Designing an antibody Fv against PqqD

The binder covers a patch of coenzyme PQQ synthesis protein D (PqqD) from Sphingomonadaceae where hydrophobic helix faces, bordered by acidic side chains, meet an exposed strand. All structures and binding effects here come from a prediction model, not from experiments.

Target: MTLIESSVMDLATTICRNPEIMFTELGDKTMTMNIETGNYHELNSIGSAIWREIEQPVQIDLLRDRLCNRYDVSPEQCLSEMSDFLTELSALQMVVVGKEPTGN

Starting design: VH: EVQLVESGGGLVRPGRSLRLSCTVSGFTFSNYRMSWVRQAPGKGLEWISFIRSKSAGGTKEYAASVKGRFTISRDDSKNIAYLQMNSLKTEDTAVYYCTRSLSMFRVSSNNENTDVWGQGTTVTVSS VL: DIQMTQSPSSLSASVGDRVTITCRTSQDISDNLAWYQQKPGKAPKLLIFDASTLQTGVPSRFSGSGSGTVFTLTISSLQPEDFAAYYCQQYISRFRTFGQGTRLEIK

The two are predicted to dock like this:
Amino acid sequence: MTLIESSVMDLATTICRNPEIMFTELGDKTMTMNIETGNYHELNSIGSAIWREIEQPVQIDLLRDRLCNRYDVSPEQCLSEMSDFLTELSALQMVVVGKEPTGN
Amino acid sequence: EVQLVESGGGLVRPGRSLRLSCTVSGFTFSNYRMSWVRQAPGKGLEWISFIRSKSAGGTKEYAASVKGRFTISRDDSKNIAYLQMNSLKTEDTAVYYCTRSLSMFRVSSNNENTDVWGQGTTVTVSS
Amino acid sequence: DIQMTQSPSSLSASVGDRVTITCRTSQDISDNLAWYQQKPGKAPKLLIFDASTLQTGVPSRFSGSGSGTVFTLTISSLQPEDFAAYYCQQYISRFRTFGQGTRLEIK
């Protein structure tokens, strides 16, 4: 099977929360604060579902499959949307990327 | 200053082609997905296409009304999004806007303006 | 294809009135719903995204609520500049469909 290479993240990459990020849930949404920068960020309801799933390290392919089952979207659409989101969270230092697989 | 400027509209006959451009400045274009939205005279807004950021794989989506006839693309080195419109029909007559697309998963930044639209370019398809 | 139905299609109201516009969707879109305002000859302007989050610079008299399949845009006290067309849009699916629009006119 030929994997579709992401310019951002491999399916075997793990993602988890940065433990230094403070957060609170406001209904279905999440408000986060980066103590070092003083910045606040709000996650929409579906983004908050991701946030709840990554308390512990989780592989991208498993995370994609959980979301696809929940929202009846294609795996390709889900991966594309999720990759963009997780890249943004990484740039905001809200998540930690696990060790990359060999041959990344 | 964030700007989107559409160009390439005009009067064309049915069956002909036209290419629209959306020139972007004031933000990191490569990080954003871009949409084309059109509005026929006296009608509502119709989403027609978007292209995802390079980091999301650069994937493209089309409304059924234009699929197979229109092609969206981007040149991140020039900060331009394109809409190639082939086999134009009279019902394609509209003002065409480019805009940044909203995402299924969103994180809202405290100082970022998420709403950016161009002024539109008019395409008239008539014999 | 997610069908987006706005009600009412048009509405007459006076300055100072409270107005509610409803958007119904054919399937669950979570909070992936935006509201736009459009004045004649102008590009649309984003008012609300993620169902209830106010876009930067939009007056607090605008509010959004709802989740799933029913959403509302409320203007608590109409101002002269609020007479415009209003559109909802979903962005959960690859097809980012708009509602048919609601025209808000001066009474």

Binder residues are labelled heavy or light, numbered sequentially along each chain; unlabelled residues are the target's. Each candidate is built on, and compared with, the baseline, the best design so far.

1. Heavy Arg106 grips Asn44 through backbone hydrogen bonds, and light Asp50 in CDR-L2 bonds to Lys29 and Asn44. What do heavy R106H and light D50L do? Result: Predicted binding is much weaker. Heavy His106 keeps its contacts, but light Leu50 merely rests against Asn44, suggesting that this polar spot suits leucine poorly.

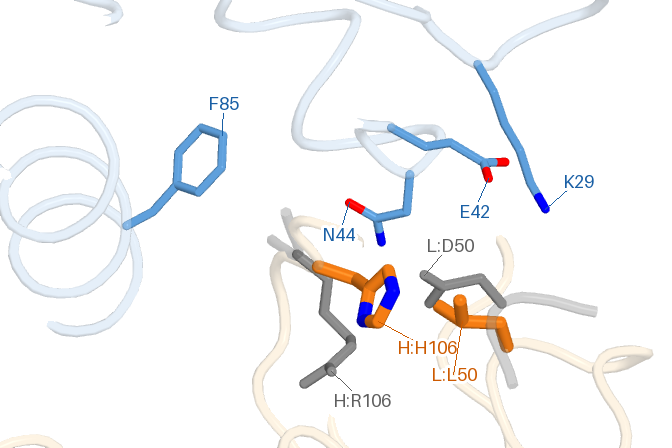
Heavy R106H and light D50L near Lys29 and Asn44, with old side chains gray, new ones orange and target residues blue. Dashes in these pictures mark polar contacts in a single prediction; the description keeps to bonds found in a majority of the models.

2. Heavy Ser108 pairs backbones with Glu42, while light Ile92 in CDR-L3 lies against Ile46 and Tyr71. How do heavy S108T and light I92F fare? Result: The candidate scores above the baseline and replaces it. The pairing survives, and light Phe92 also reaches Val73, plausibly covering more hydrophobic surface.

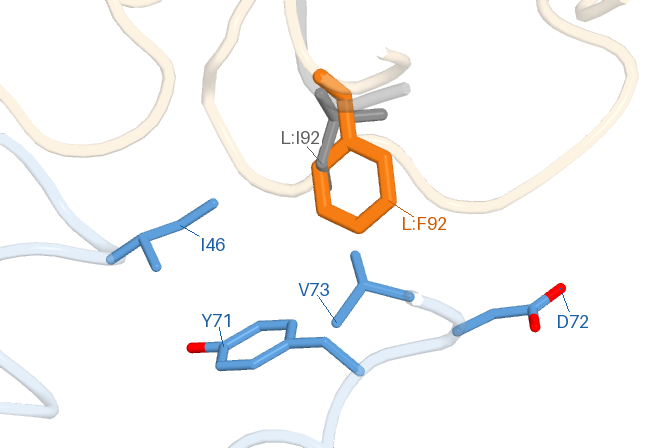
Light I92F beside Ile46, Tyr71 and Val73.

3. In CDR-H3, heavy Met104 touches Ile46, Val73 and Glu81, and heavy Val107 nestles among Leu43, Phe85, Leu89 and Leu92. What follows from heavy M104K and V107I with light F92I, which reverses the swap beside Val73? Result: The predicted effect is strongly negative. No reliable pose emerges, so the cause cannot be traced.

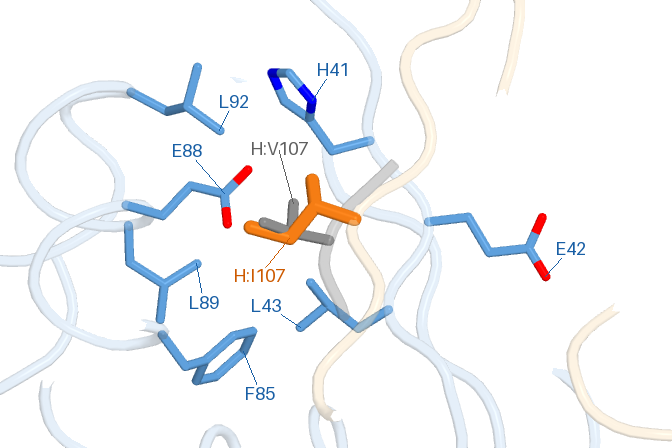
Heavy V107I among Leu43, Phe85, Leu89 and Leu92.

4. Heavy Asn110 pairs backbones with Tyr40. What if heavy N110W accompanies light D50L, at the contact with Lys29 and Asn44? Result: By the model, this candidate is far less likely to bind, and its placement is uncertain. Light D50L now features in two large losses, though never alone.

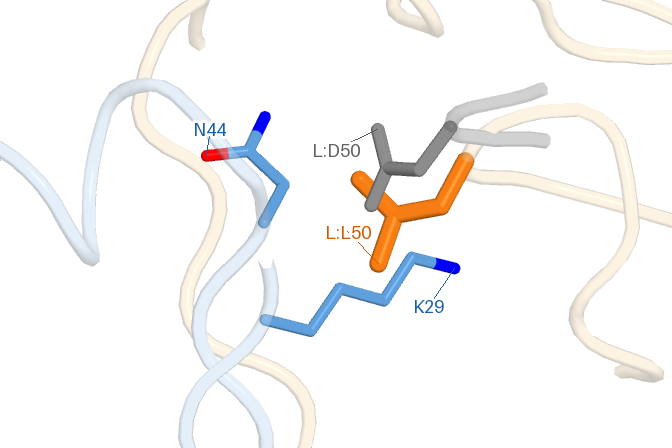
Light D50L beside Lys29 and Asn44.

5. Heavy Ser55 in CDR-H2 hydrogen-bonds to Asp84, and heavy Ser109 grazes Tyr40 and His41. What about heavy S55T with S109L? Result: The pair is predicted to be highly deleterious. Heavy Thr55 trades the bond for contact with Thr87, and heavy Leu109 meets Asn39 and His41. These changes hardly explain so large a drop.

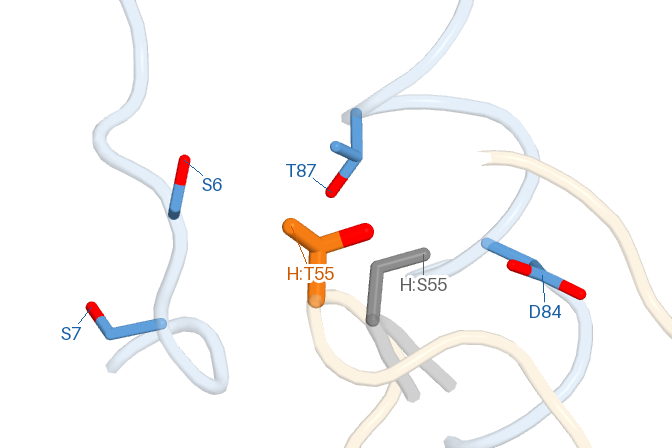
Heavy S55T near Asp84 and Thr87.

6. Heavy Arg52 forms a salt bridge with Glu81, light Asn32 brushes Asn44 and Ile46, and light Phe92 covers Ile46, Tyr71 and Val73. How do heavy R52K, light N32K and light F92L compare? Result: They score far below the baseline, without a trustworthy pose to show which swap is responsible.

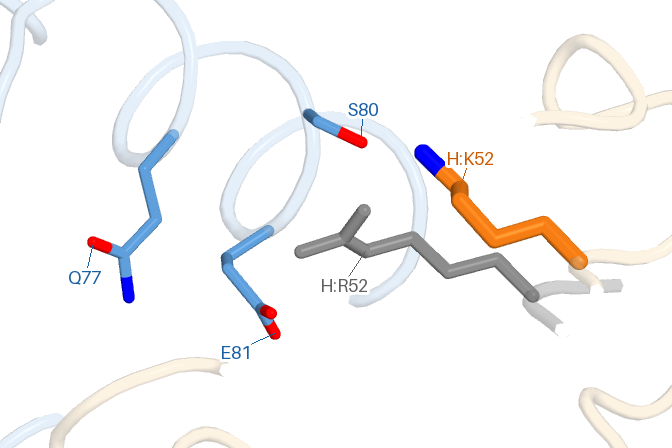
Heavy R52K, laid onto the earlier design's pose, near Ser80 and Glu81.

7. Heavy Ser109 only skims the strand, and light Ser30 in CDR-L1 touches Ile46. What do heavy S109K and light S30F bring? Result: Predicted binding is stronger, and both swaps enter the baseline. Heavy Lys109 lies against His41, while light Phe30 spans Ile46 and Tyr71. Either larger side chain may help by covering more surface.

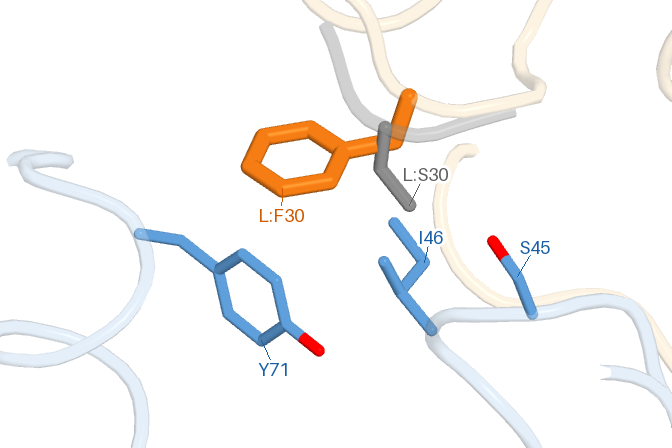
Light S30F beside Ile46 and Tyr71.

8. Heavy Met104 now contacts Ile46, Tyr71 and Glu81, and heavy Lys109 contacts His41. What is the effect of heavy M104K with K109H? Result: The candidate falls far below the baseline. Heavy Lys104 gains a salt bridge to Glu81 but leaves Tyr71, and heavy His109 scarcely reaches the strand. A charge may be costly in the largely hydrophobic surroundings of heavy 104.

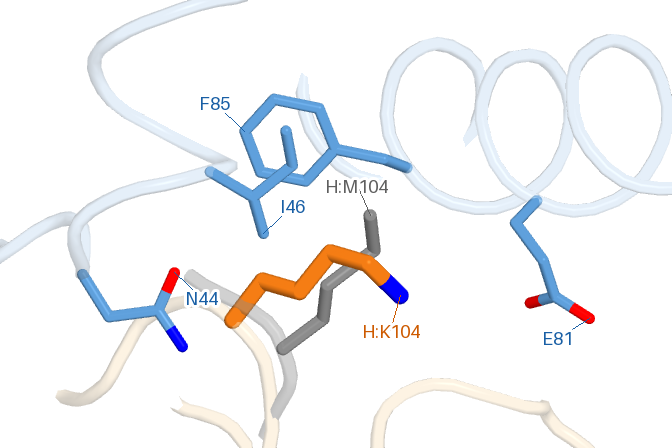
Heavy M104K near Ile46, Glu81 and Phe85, with the old binder laid onto the new pose.

9. Heavy Ser55 currently rests on Thr87, heavy Thr108 pairs with Glu42, and heavy Lys109 leans on His41. What happens with heavy S55G, T108D and K109F? Result: The predicted effect is sharply negative. Heavy Gly55 makes little contact, heavy Phe109 shifts to Glu88 and Leu92, and heavy Asp108 sits near the like-charged Glu42. Heavy Asn110 loses its pairing with Tyr40, hinting at a disturbed strand contact.

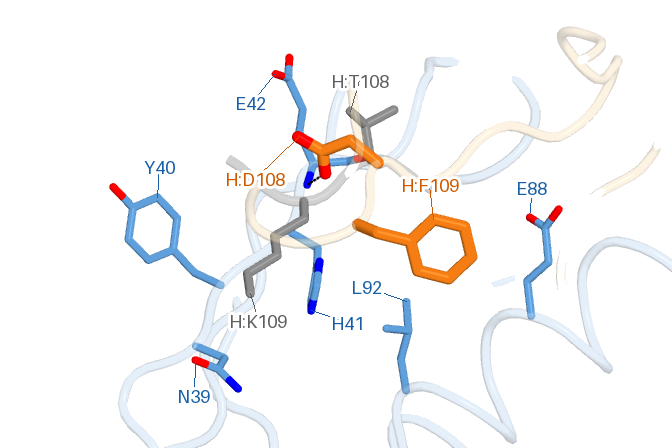
Heavy T108D and K109F near His41, Glu42, Glu88 and Leu92.

10. Light Asn32 has faint contact with Asn44 and Ile46, as light Arg96 does with Glu81. How do light N32Q and R96K fare? Result: Predicted binding is weaker. Light Gln32 meets Ile46 and light Lys96 bridges to Glu81, but heavy Met104 loses its backbone bond to Glu81. Gains at the rim may unsettle CDR-H3.

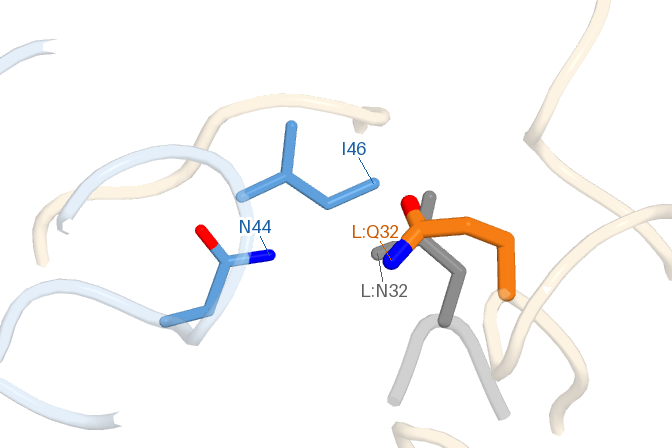
Light N32Q beside Asn44 and Ile46.

11. Heavy Ser103 grazes Asn44 and Glu81, and heavy Lys109 rests on His41. What comes of heavy S103L with K109T? Result: These swaps are predicted to be deleterious. Heavy Thr109 hydrogen-bonds to His41, but heavy Leu103 finds little to touch, and heavy Met104 again loses its bond to Glu81. Extra bulk at heavy 103 may distort the loop.

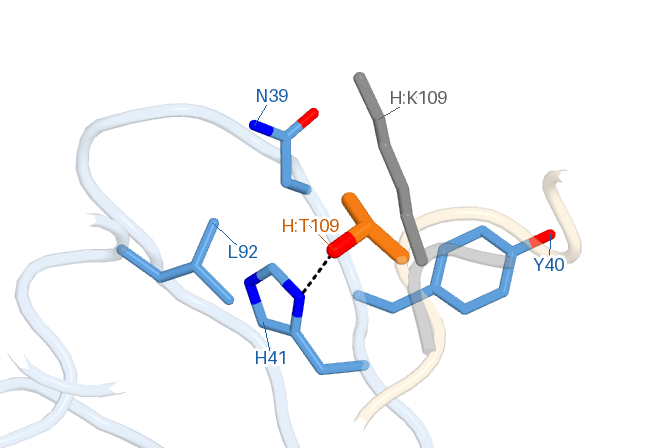
Heavy K109T beside Asn39 and His41.

12. Heavy Val107 occupies its hydrophobic pocket, heavy Lys109 touches His41, and light Asp31 hydrogen-bonds to Ser45. What do heavy V107T, heavy K109N and light D31H do? Result: The model finds binding far less likely and settles on no dependable pose. Burying a hydroxyl among leucines is one possible cause.

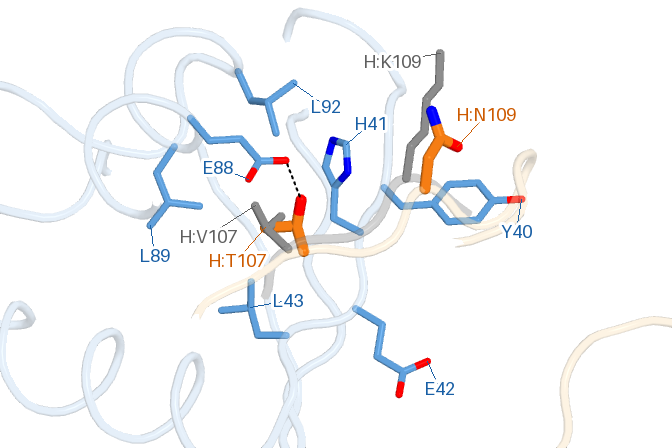
Heavy V107T and K109N near His41, Leu43, Leu89 and Leu92.

13. Heavy Met104 lies against Ile46, Tyr71 and Glu81, and heavy Thr108 pairs with Glu42. How does heavy M104F with T108R compare? Result: It scores far below the baseline, although heavy Phe104 keeps those neighbours and heavy Arg108 adds a salt bridge to Glu42. Backbone bonding to Glu81 disappears, as does the bond from light Asp50 to Asn44. Both charges at heavy 108 have now accompanied losses, so fit may matter more than charge.

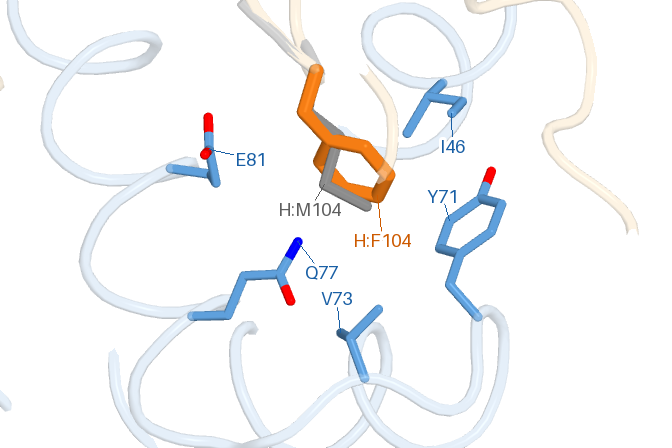
Heavy M104F beside Ile46, Tyr71 and Glu81.

14. Heavy Ser53 hydrogen-bonds to Asp84, light Asp31 bonds to Ser45, and light Arg96 skims Glu81. What about heavy S53D with light D31P and R96T? Result: Predicted binding is much weaker. Heavy Asp53 faces the like charge of Asp84, light Pro31 gives up the Ser45 bonds, and light Thr96 has no stable contact. Repulsion and lost bonds probably both contribute.

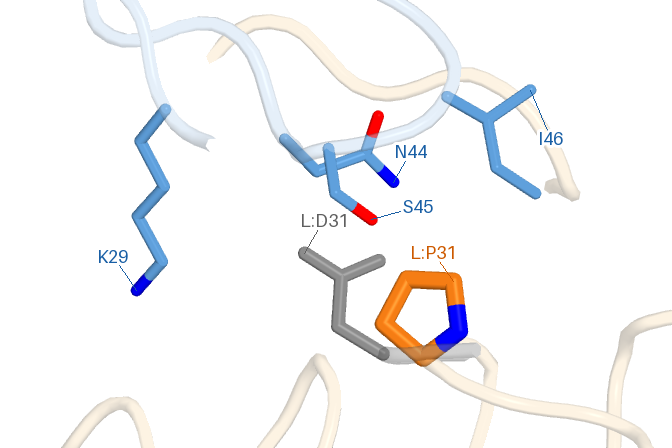
Light D31P near Asn44, Ser45 and Ile46.

15. Heavy Ala56 sits against Asp84, and light Asn32 brushes Asn44 and Ile46. What follows from heavy A56I with light N32Y? Result: The pair is predicted to be strongly deleterious. The larger side chains may crowd the interface, but no reliable pose is available to check.

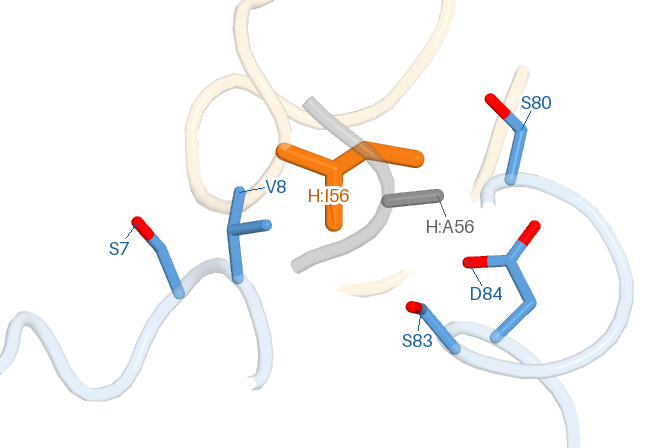
Heavy A56I, laid onto the earlier design's pose, near Ser80, Ser83 and Asp84.

16. Heavy Tyr32 in CDR-H1 has no lasting target contact, heavy Ser103 has only faint ones, and heavy Asn110 pairs with Tyr40. What do heavy Y32H, S103G and N110R do? Result: The predicted effect is positive, making this the baseline. Heavy Arg110 keeps the pairing and reaches Met31, and light Arg96 regains a salt bridge to Glu81. Heavy His32 and Gly103 contribute little directly, though glycine may relax the loop; the credit cannot be divided.

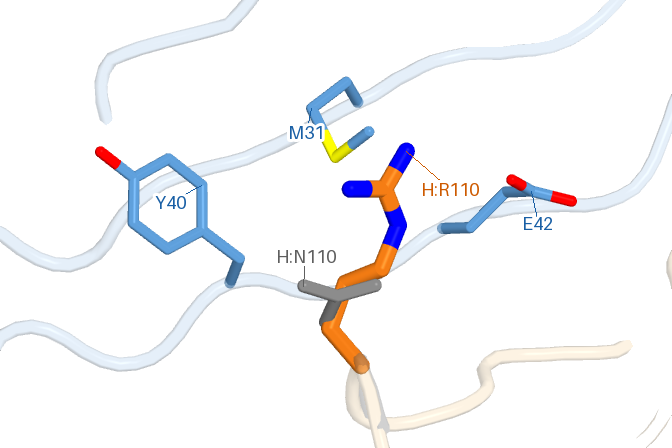
Heavy N110R beside Met31 and Tyr40.

17. Light Asp31 hydrogen-bonds to Asn44 and Ser45, and light Phe92 covers Ile46, Tyr71 and Val73. How do light D31P and F92L fare? Result: The candidate scores below the baseline. Light Pro31 touches only Ile46, and light Leu92 loses Ile46 and Tyr71. Both the missing bonds and the reduced packing probably count.

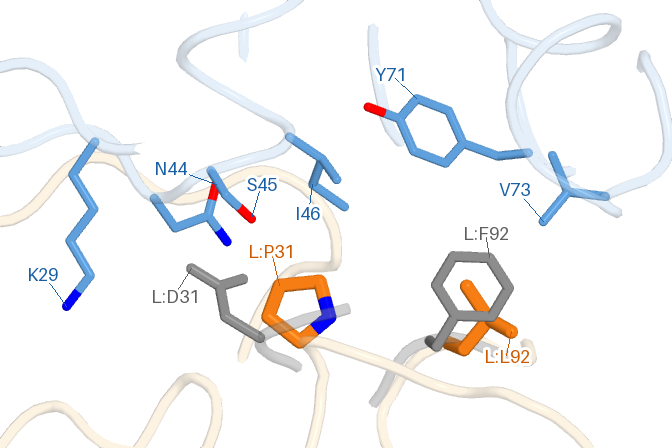
Light D31P and F92L near Asn44, Ser45, Ile46, Tyr71 and Val73.

The best design is candidate 16, carrying heavy Y32H, S103G, S108T, S109K and N110R with light S30F and I92F. Its interface is confidently modelled, and its predicted binding is far stronger than the starting design's.

Final design: VH: EVQLVESGGGLVRPGRSLRLSCTVSGFTFSNHRMSWVRQAPGKGLEWISFIRSKSAGGTKEYAASVKGRFTISRDDSKNIAYLQMNSLKTEDTAVYYCTRSLGMFRVTKRNENTDVWGQGTTVTVSS VL: DIQMTQSPSSLSASVGDRVTITCRTSQDIFDNLAWYQQKPGKAPKLLIFDASTLQTGVPSRFSGSGSGTVFTLTISSLQPEDFAAYYCQQYFSRFRTFGQGTRLEIK

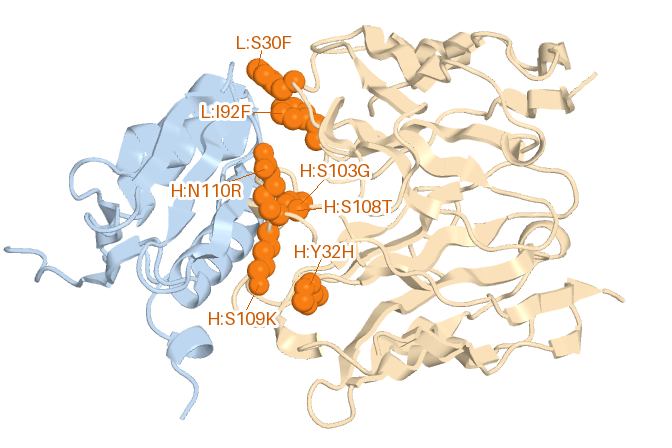
The final complex, with the target pale blue, the binder pale orange and side chains that differ from the start as orange spheres.

What does PqqD want from a binder? The predictions favor a hydrophobic CDR-H3 core: heavy Met104 over Ile46, heavy Phe105 among Ile50, Leu67, Met82 and Phe85, and heavy Val107 between Leu43 and Leu89. Heavy 106, 108 and 110 pair backbones with Asn44, Glu42 and Tyr40, with a small neutral side chain favored at heavy 108 and long basic ones at heavy 109 and 110. Aromatic rings at light 30 and 92 suit Ile46 and Tyr71. Around this core, heavy Arg33, heavy Arg52 and light Arg96 answer the acidic Glu81 and Asp84 patch, while light Asp31 and Asp50 engage Ser45, Asn44 and Lys29.

The predictions disfavor acids facing Glu42 or Asp84, charged or polar side chains in the core, loss of the light-chain aspartates, and added bulk at heavy 56, heavy 103 or light 32. Since swaps always came in groups, each preference remains an inference.